Mutating a nanobody against a TfoX N-terminal domain-containing protein

The target is a TfoX N-terminal domain-containing protein from Flavobterium.

Target sequence: MPYNELLSLRIEKILIEMNVDFKQKKMFGGNTFMVNDKMCFGIMQEEIMLRVMDEFYETLLEENHVKPMDFTKKIIKGFLFIEKEAFKTDNQLLRWINYGLDFSERGILKHKKKK

Starting nanobody, numbered sequentially: EVQLVESGGGVVQPGRSLRLSCAASGFTIDLVYMHWVRQAPGKGLEWIGNIHAVGITRYNPSLKSLVTISRDDSTNTLYLQMNSLRAEDTAIYYCARSRNPVRSSDDPLGKLGYWGKGTLVTVSS

Backbone model:
Amino acid sequence: MPYNELLSLRIEKILIEMNVDFKQKKMFGGNTFMVNDKMCFGIMQEEIMLRVMDEFYETLLEENHVKPMDFTKKIIKGFLFIEKEAFKTDNQLLRWINYGLDFSERGILKHKKKK
Amino acid sequence: EVQLVESGGGVVQPGRSLRLSCAASGFTIDLVYMHWVRQAPGKGLEWIGNIHAVGITRYNPSLKSLVTISRDDSTNTLYLQMNSLRAEDTAIYYCARSRNPVRSSDDPLGKLGYWGKGTLVTVSS
Repeated sequence: MPYNELLSLRIEKILIEMNVDFKQKKMFGGNTFMVNDKMCFGIMQEEIMLRVMDEFYETLLEENHVKPMDFTKKIIKGFLFIEKEAFKTDNQLLRWINYGLDFSERGILKHKKKK
Repeated sequence: EVQLVESGGGVVQPGRSLRLSCAASGFTIDLVYMHWVRQAPGKGLEWIGNIHAVGITRYNPSLKSLVTISRDDSTNTLYLQMNSLRAEDTAIYYCARSRNPVRSSDDPLGKLGYWGKGTLVTVSS
């Protein structure tokens, strides 16, 4: 099973309750949530893939159950994997979602910032 | 039970500074957007600013140089620092919560779901 569909529904419910406009895309065997045309968070198997602003990256990486993303045998800075132990409650999950939503509001994709 | 309790109001002389507090209970303030709003006598509501769940602040452009919003997550308390107070700053000051993101194009007052009872600040010689 490529990703936990119940976790995806938990995230979807939270975003709907927050009145966030989002789109879902199936990518890399998982499900990603696009906000403001940016990939902000997603689910791969039982883990959350999370995009954060650079100022938060190193601090969040120090937390338990937070891992760097090494998608193609190298670390992809700004992307984190969050293990399920760090989002058992909806409040914990919402905390991670808020970091991704912050990226959706302030983040600039370097390759596409000519607009 | 959700509660927001403002404090720190009172009578203050023009030109002085004042820090208001908003003690929150029943929820965690770093999971939502927290706001300050004021209402001067006989006037409408004026949004002062907010602090994002991740800690980024935004302000009403007309007040930006006069105020600073901060919070202490360990005490679940929101603060409003006001400097160089003027008679026109006399108002009831409210803290408020929104769970929805507030973009720069939104009317922030329309996004507020829970309000405190307010604290009165009187700027008078």

Every structure and every effect on binding here is a computed prediction, not a measurement.

Trial 1. Problem: Hypothetically, would P101H in CDR3 make this nanobody worse or better at binding? Solution: Far better, by prediction, and it is carried forward. Proline rests against target M18 and V20. Histidine packs against target V20, L101 and E105, hydrogen-bonds to E105, and pairs its backbone with that of M18, plausibly using the amide hydrogen that proline lacks. Binder Y33 loses its hydrogen bond to target E105, but binder R103 gains a salt bridge to target D21.

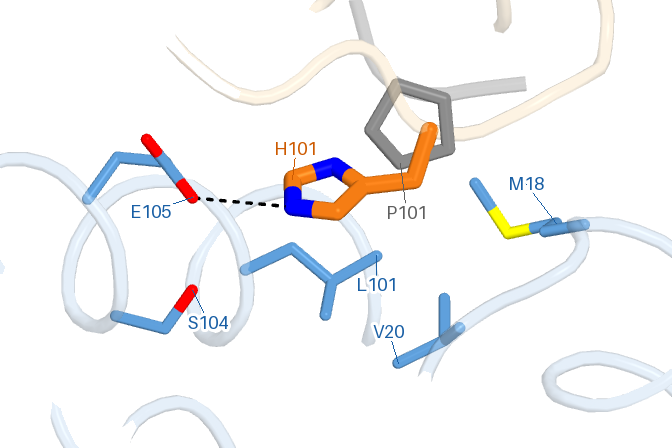
P101H, with the old side chain gray, the new one orange, and target M18, V20, L101 and E105 blue. Only one of the repeated predictions is pictured each time, with dashes for its possible hydrogen bonds; the description keeps to bonds found in a majority of the models.

Trial 2. Problem: I'm curious: does R103T in CDR3 hold the target more firmly than the best design so far? Solution: No, far less firmly, as modelled. Threonine still touches target E105, but the salt bridge to target D21 disappears and the nanobody shifts. A short, neutral side chain probably suits these acidic neighbours poorly.

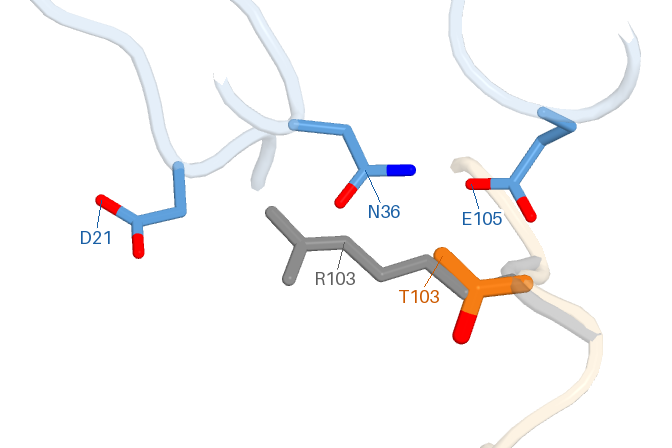
R103T beside target D21, N36 and E105.

Trial 3. Problem: Would A53H+V54W+H101V be expected to raise or lower binding? Solution: Lower it sharply, most likely. The variant cannot be placed reliably, so its contacts are unknown. Larger CDR2 residues may crowd target N98, and valine cannot reproduce the histidine side chain's hydrogen bonding, but no mutation can be singled out.

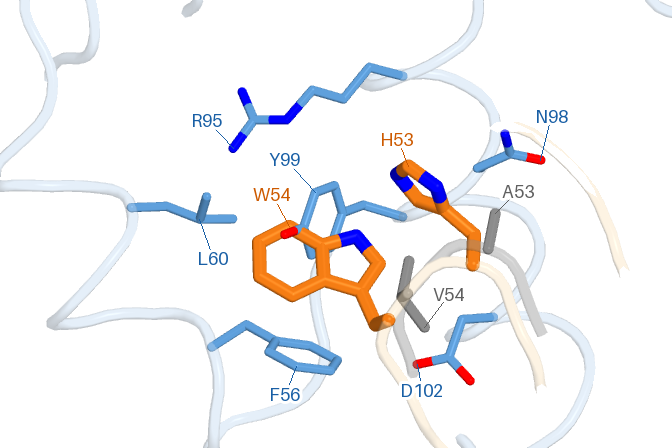
V54W and A53H, overlaid on the earlier pose, near target F56, N98 and Y99.

Trial 4. Problem: Could you tell me whether L31I+R99M+R103K binds more tightly or more loosely? Solution: Much more loosely, the prediction says. Beforehand, CDR1 residue L31 lies against target N91, L94 and R95, binder R99 grazes target M18, and binder R103 pairs with target D21. Afterwards there is no dependable structure to show which change matters.

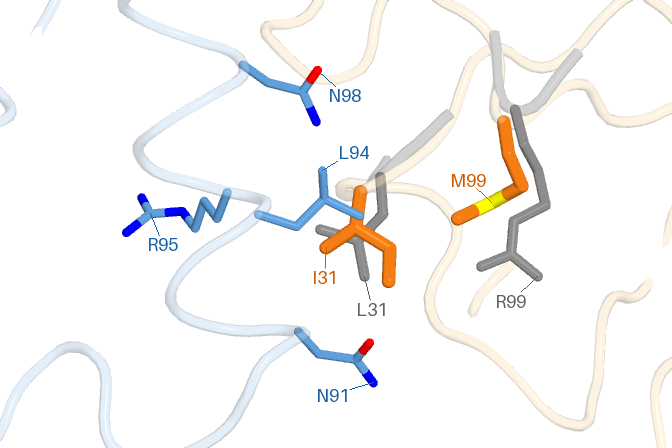
L31I and R99M with target N91, L94, R95 and N98.

Trial 5. Problem: Tighter or looser predicted binding after I56V+N100V+S104R? Solution: Tighter, and all three are kept. Binder V56 retains the CDR2 contact with target R106. In CDR3, V100 reaches target N19 as well as M18, while R104 keeps a backbone hydrogen bond to target E105 but loses serine's other bond there. Valine may suit the nonpolar methionine better than asparagine does, though its contribution is not isolated.

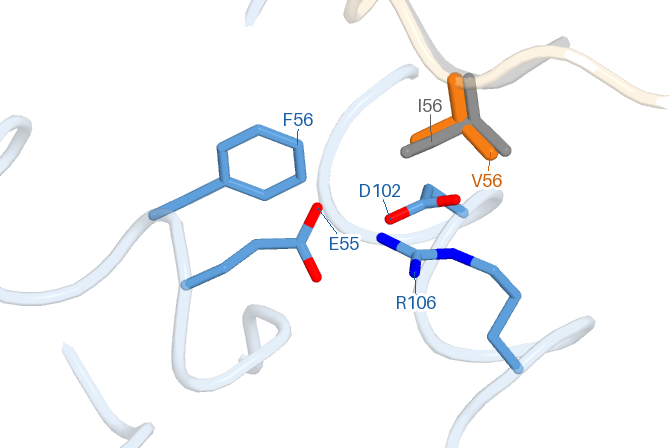
I56V beside target E55, F56, D102 and R106.

Trial 6. Problem: Would D30N+R99Y+V100G make binding worse or better? Solution: Far worse, as computed. Binder position 30 makes no lasting contact either way, and the new tyrosine only brushes target E17 and M18. Glycine gives up most of valine's packing against target M18 and N19 and may loosen CDR3, although the other mutations could share the blame.

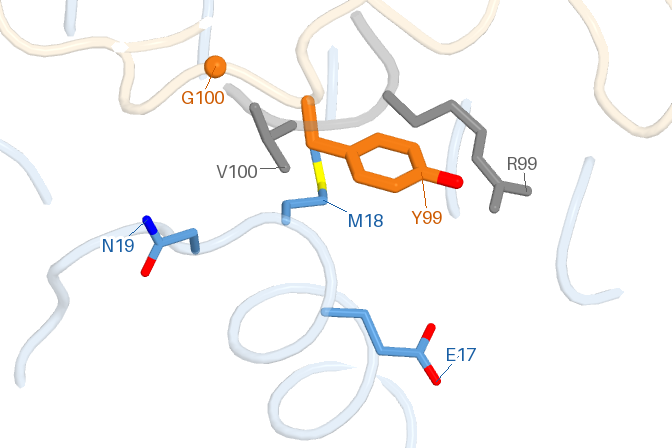
V100G and R99Y near target E17, M18 and N19.

Trial 7. Problem: I would appreciate your insight: does V54A in CDR2 leave the target more firmly bound? Solution: No, less firmly, by prediction. Valine nestles among target F56, N98, Y99 and D102, all in helices. Alanine reaches only the aromatic pair, which suggests that it underfills the site.

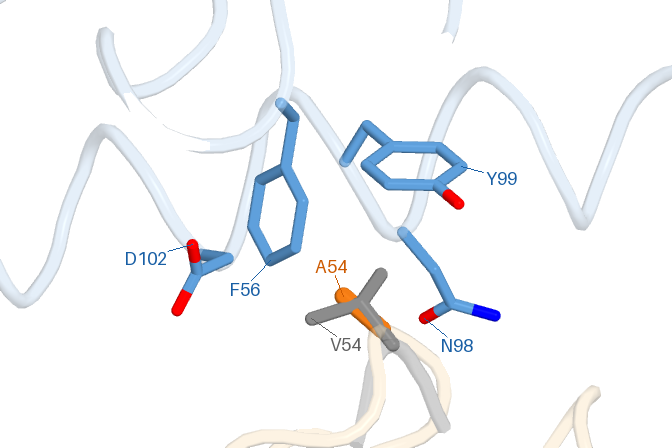
V54A among target F56, N98, Y99 and D102.

Trial 8. Problem: Relative to the best design so far, should V54I+H101L+R104Y raise or lower binding? Solution: A large drop is expected. No trustworthy arrangement of the complex emerges. Leucine lacks the polar ring that histidine offers target E105, and isoleucine adds bulk near target F56, but these effects cannot be separated from the tyrosine's.

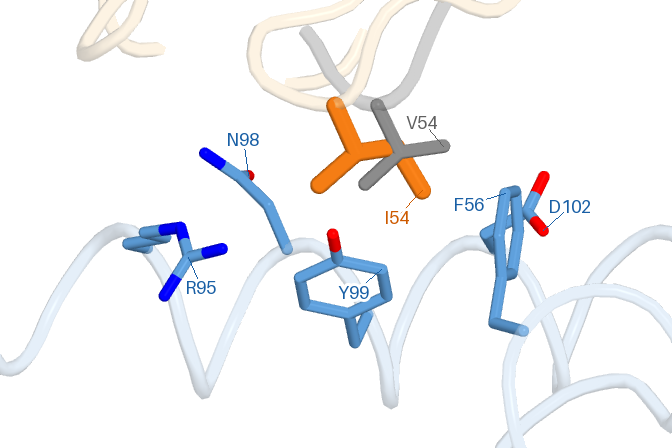
V54I near target F56, R95, N98, Y99 and D102.

Trial 9. Problem: Would you kindly say whether H101Y binds more tightly or more loosely? Solution: Far more loosely, as modelled. Tyrosine preserves histidine's contacts and even adds hydrogen bonds to target N36 and S104, so the contacts do not explain the loss. Perhaps the larger ring fits only with strain.

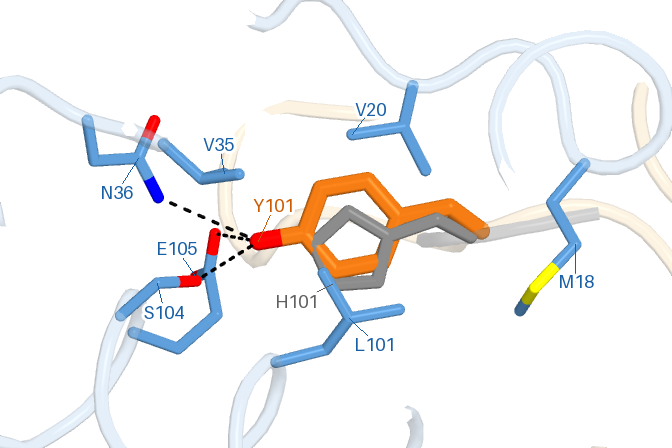
H101Y with target M18, V20, N36, L101, S104 and E105.

Trial 10. Problem: Tighter or looser after V54R? Solution: Much looser, by prediction, with no reliable placement on the target. Valine sits compactly against target F56 and Y99. A long, charged arginine probably cannot fit there, even with the target's acidic D102 nearby.

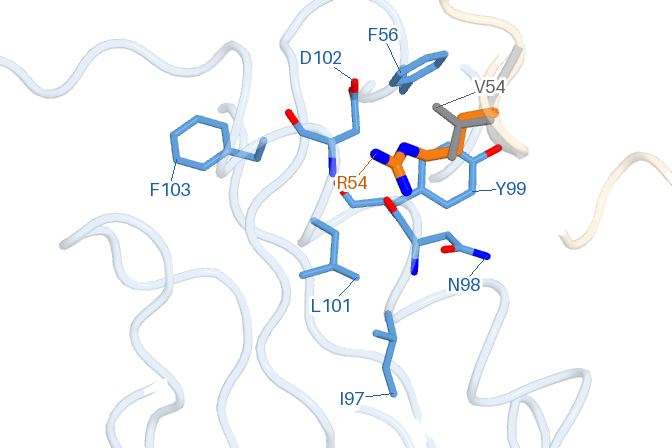
V54R, overlaid on the earlier pose, among target F56, N98, Y99 and D102.

Trial 11. Problem: Hypothetically, would H52D+A53K+K111T make a worse binder or a better one? Solution: A far worse one is predicted, and its contacts are uncertain. In CDR2, aspartate may repel target D102, which histidine touches, and lysine may crowd target N98, where alanine fits. Binder K111 in CDR3 has no stable contact to lose. The individual effects remain unresolved.

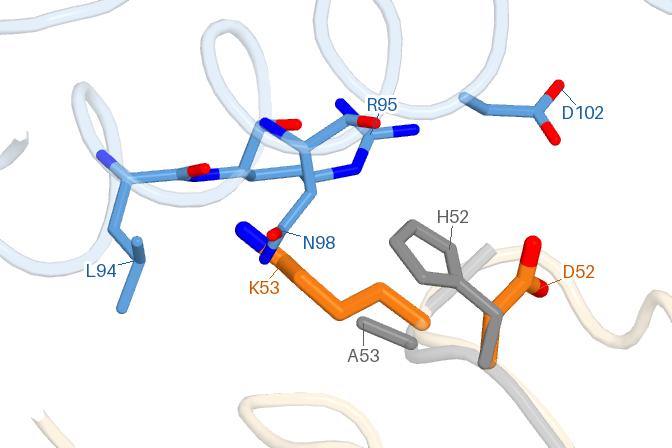
A53K and H52D, overlaid on the earlier pose, near target N98 and D102.

Trial 12. Problem: I wonder, does V54I alone grip the target more firmly? Solution: No, less firmly, as computed. Isoleucine touches target F56, N98, Y99 and D102 just as valine does, so no lost contact accounts for this. Its extra carbon may be too much for a snug site.

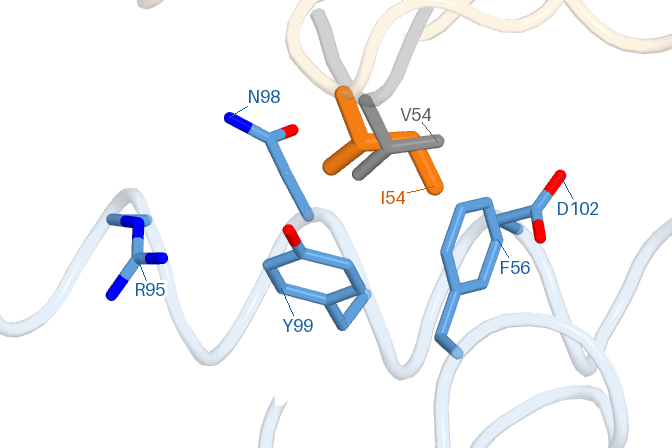
V54I among target F56, N98, Y99 and D102.

Trial 13. Problem: Would L31F+R99T+R103S be expected to raise or lower binding? Solution: Lower it greatly, most likely. The complex has no convincing geometry, leaving the cause open. Phenylalanine may be too bulky for leucine's place against target N91, L94 and R95, while serine removes the positive charge facing target D21.

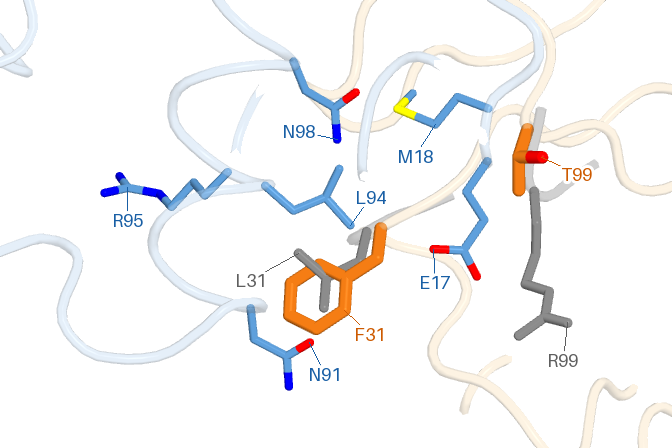
L31F and R99T with target M18, N91, L94 and R95.

Trial 14. Problem: Could you say whether R103K alone binds more tightly or more loosely? Solution: Neither; it is predicted to bind about as well, and arginine stays. Lysine keeps the contact with target E105 without bridging to target D21. Set beside threonine's result, this suggests that length or positive charge matters more than that particular salt bridge.

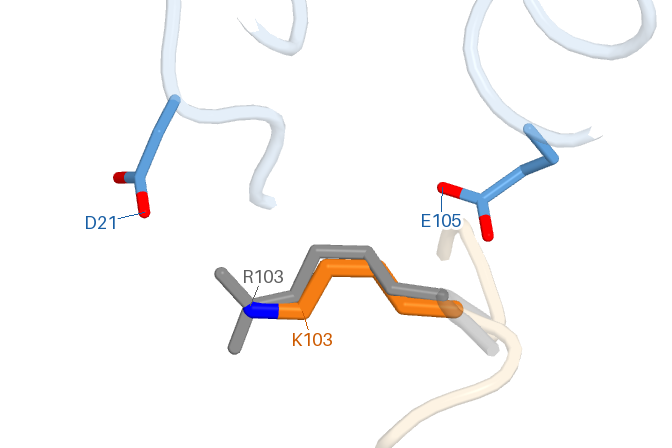
R103K beside target D21 and E105.

Trial 15. Problem: Tighter or looser after V54Y? Solution: Far looser, as modelled. Tyrosine still meets target F56, N98 and Y99 but loses valine's contact with D102. Aromatic neighbours apparently do not guarantee room for another ring.

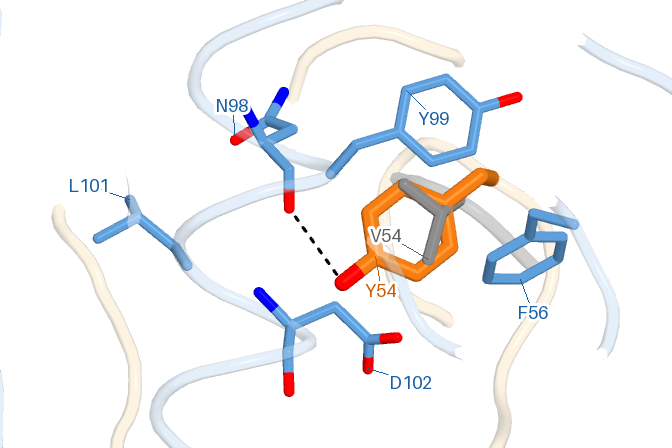
V54Y among target F56, N98, Y99 and D102.

Trial 16. Problem: Would H101P, restoring the starting residue, make binding worse or better? Solution: Far worse, by prediction. Proline touches only target M18 and V20, without histidine's hydrogen bonds. Binder R103 also loses its bridge to target D21, and binder R104 its backbone bond to target E105, suggesting that histidine positions the surrounding loop.

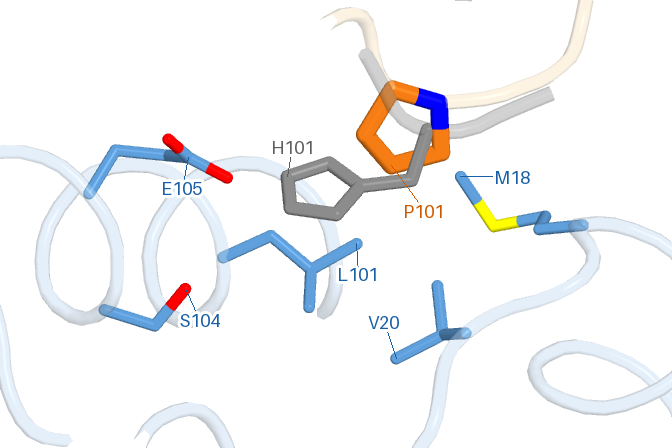
H101P with target M18, V20, L101 and E105.

Trial 17. Problem: I'm curious whether H52N in CDR2 holds the target more firmly; does it? Solution: Yes, more firmly, as computed, and it is carried forward. Histidine leans against target N98 and D102, whereas asparagine hydrogen-bonds to D102. Its small amide seems well placed to donate to that carboxylate.

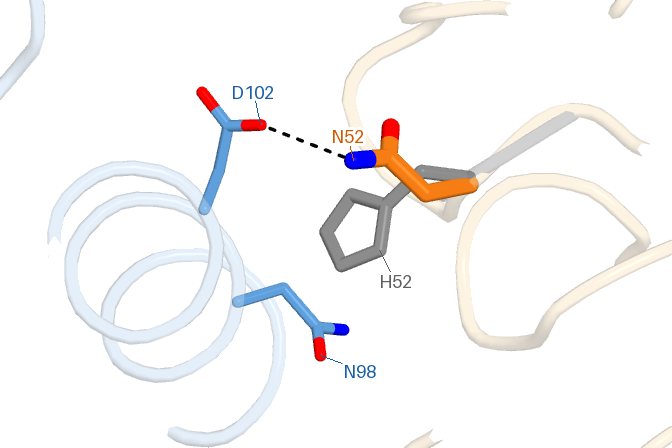
H52N beside target N98 and D102.

Trial 18. Problem: With binder N52 in place, would V54Y be expected to raise or lower binding? Solution: Lower it steeply, most likely. Valine's fit among target F56, N98, Y99 and D102 gives way to a complex that cannot be modelled reliably. The smaller neighbour apparently does not make room for tyrosine.

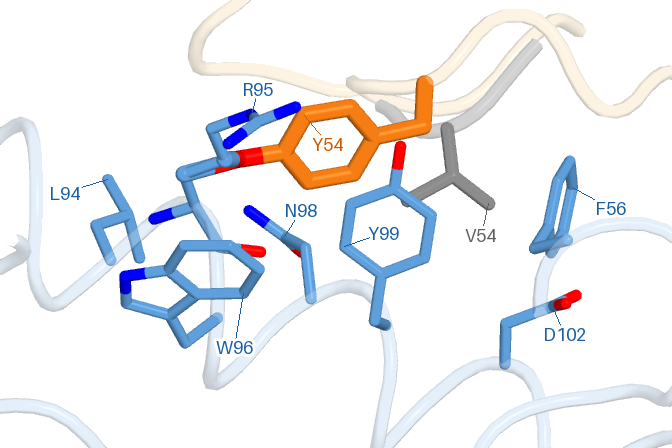
V54Y near target F56, R95, N98, Y99 and D102.

Trial 19. Problem: Tighter or looser predicted binding after R104S in CDR3? Solution: Neither, really, so arginine stays. Serine keeps the backbone hydrogen bond to target E105 and trades arginine's packing for another bond there, while binder H101 loses its own bond to that glutamate. These exchanges may roughly cancel.

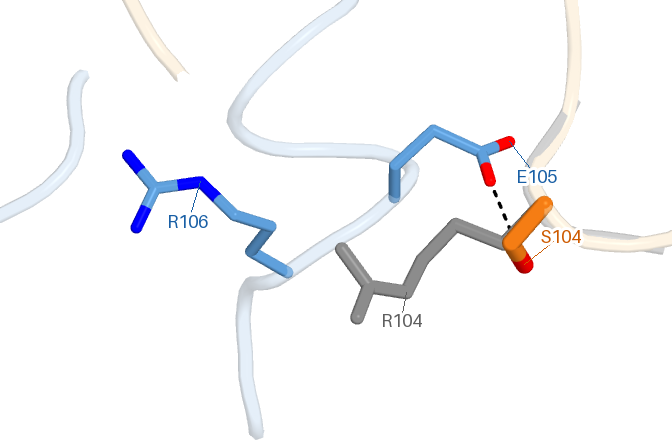
R104S beside target E105 and R106.

The best design overall carries H52N+I56V+N100V+P101H+S104R and is predicted to bind far better than the start, with a confidently modelled interface.

Final sequence: EVQLVESGGGVVQPGRSLRLSCAASGFTIDLVYMHWVRQAPGKGLEWIGNINAVGVTRYNPSLKSLVTISRDDSTNTLYLQMNSLRAEDTAIYYCARSRVHVRRSDDPLGKLGYWGKGTLVTVSS

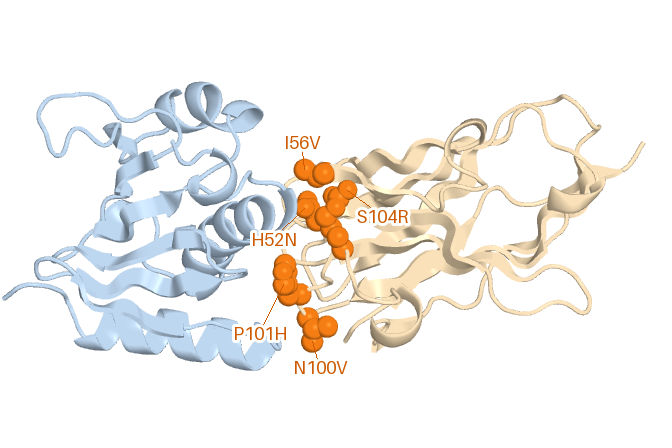
The final complex, with the target pale blue, the binder pale orange, and side chains that differ from the start as orange spheres.

For this target, the predictions favor histidine at binder position 101, where it bonds to the backbone of target M18 and lies against target V20, L101 and E105. They also favor valine at binder position 54, among target F56, N98, Y99 and D102. Binder position 52 does best with asparagine, hydrogen-bonding to target D102, and position 103 with a long, positive side chain near target D21 and E105.

Binder L31, A53, V56 and V100 supply nonpolar packing, though none is tested alone, and binder position 104 accepts arginine or serine. On the binder, the predictions argue against proline or tyrosine at 101, threonine at 103, and either shrinking or enlarging the valine at 54.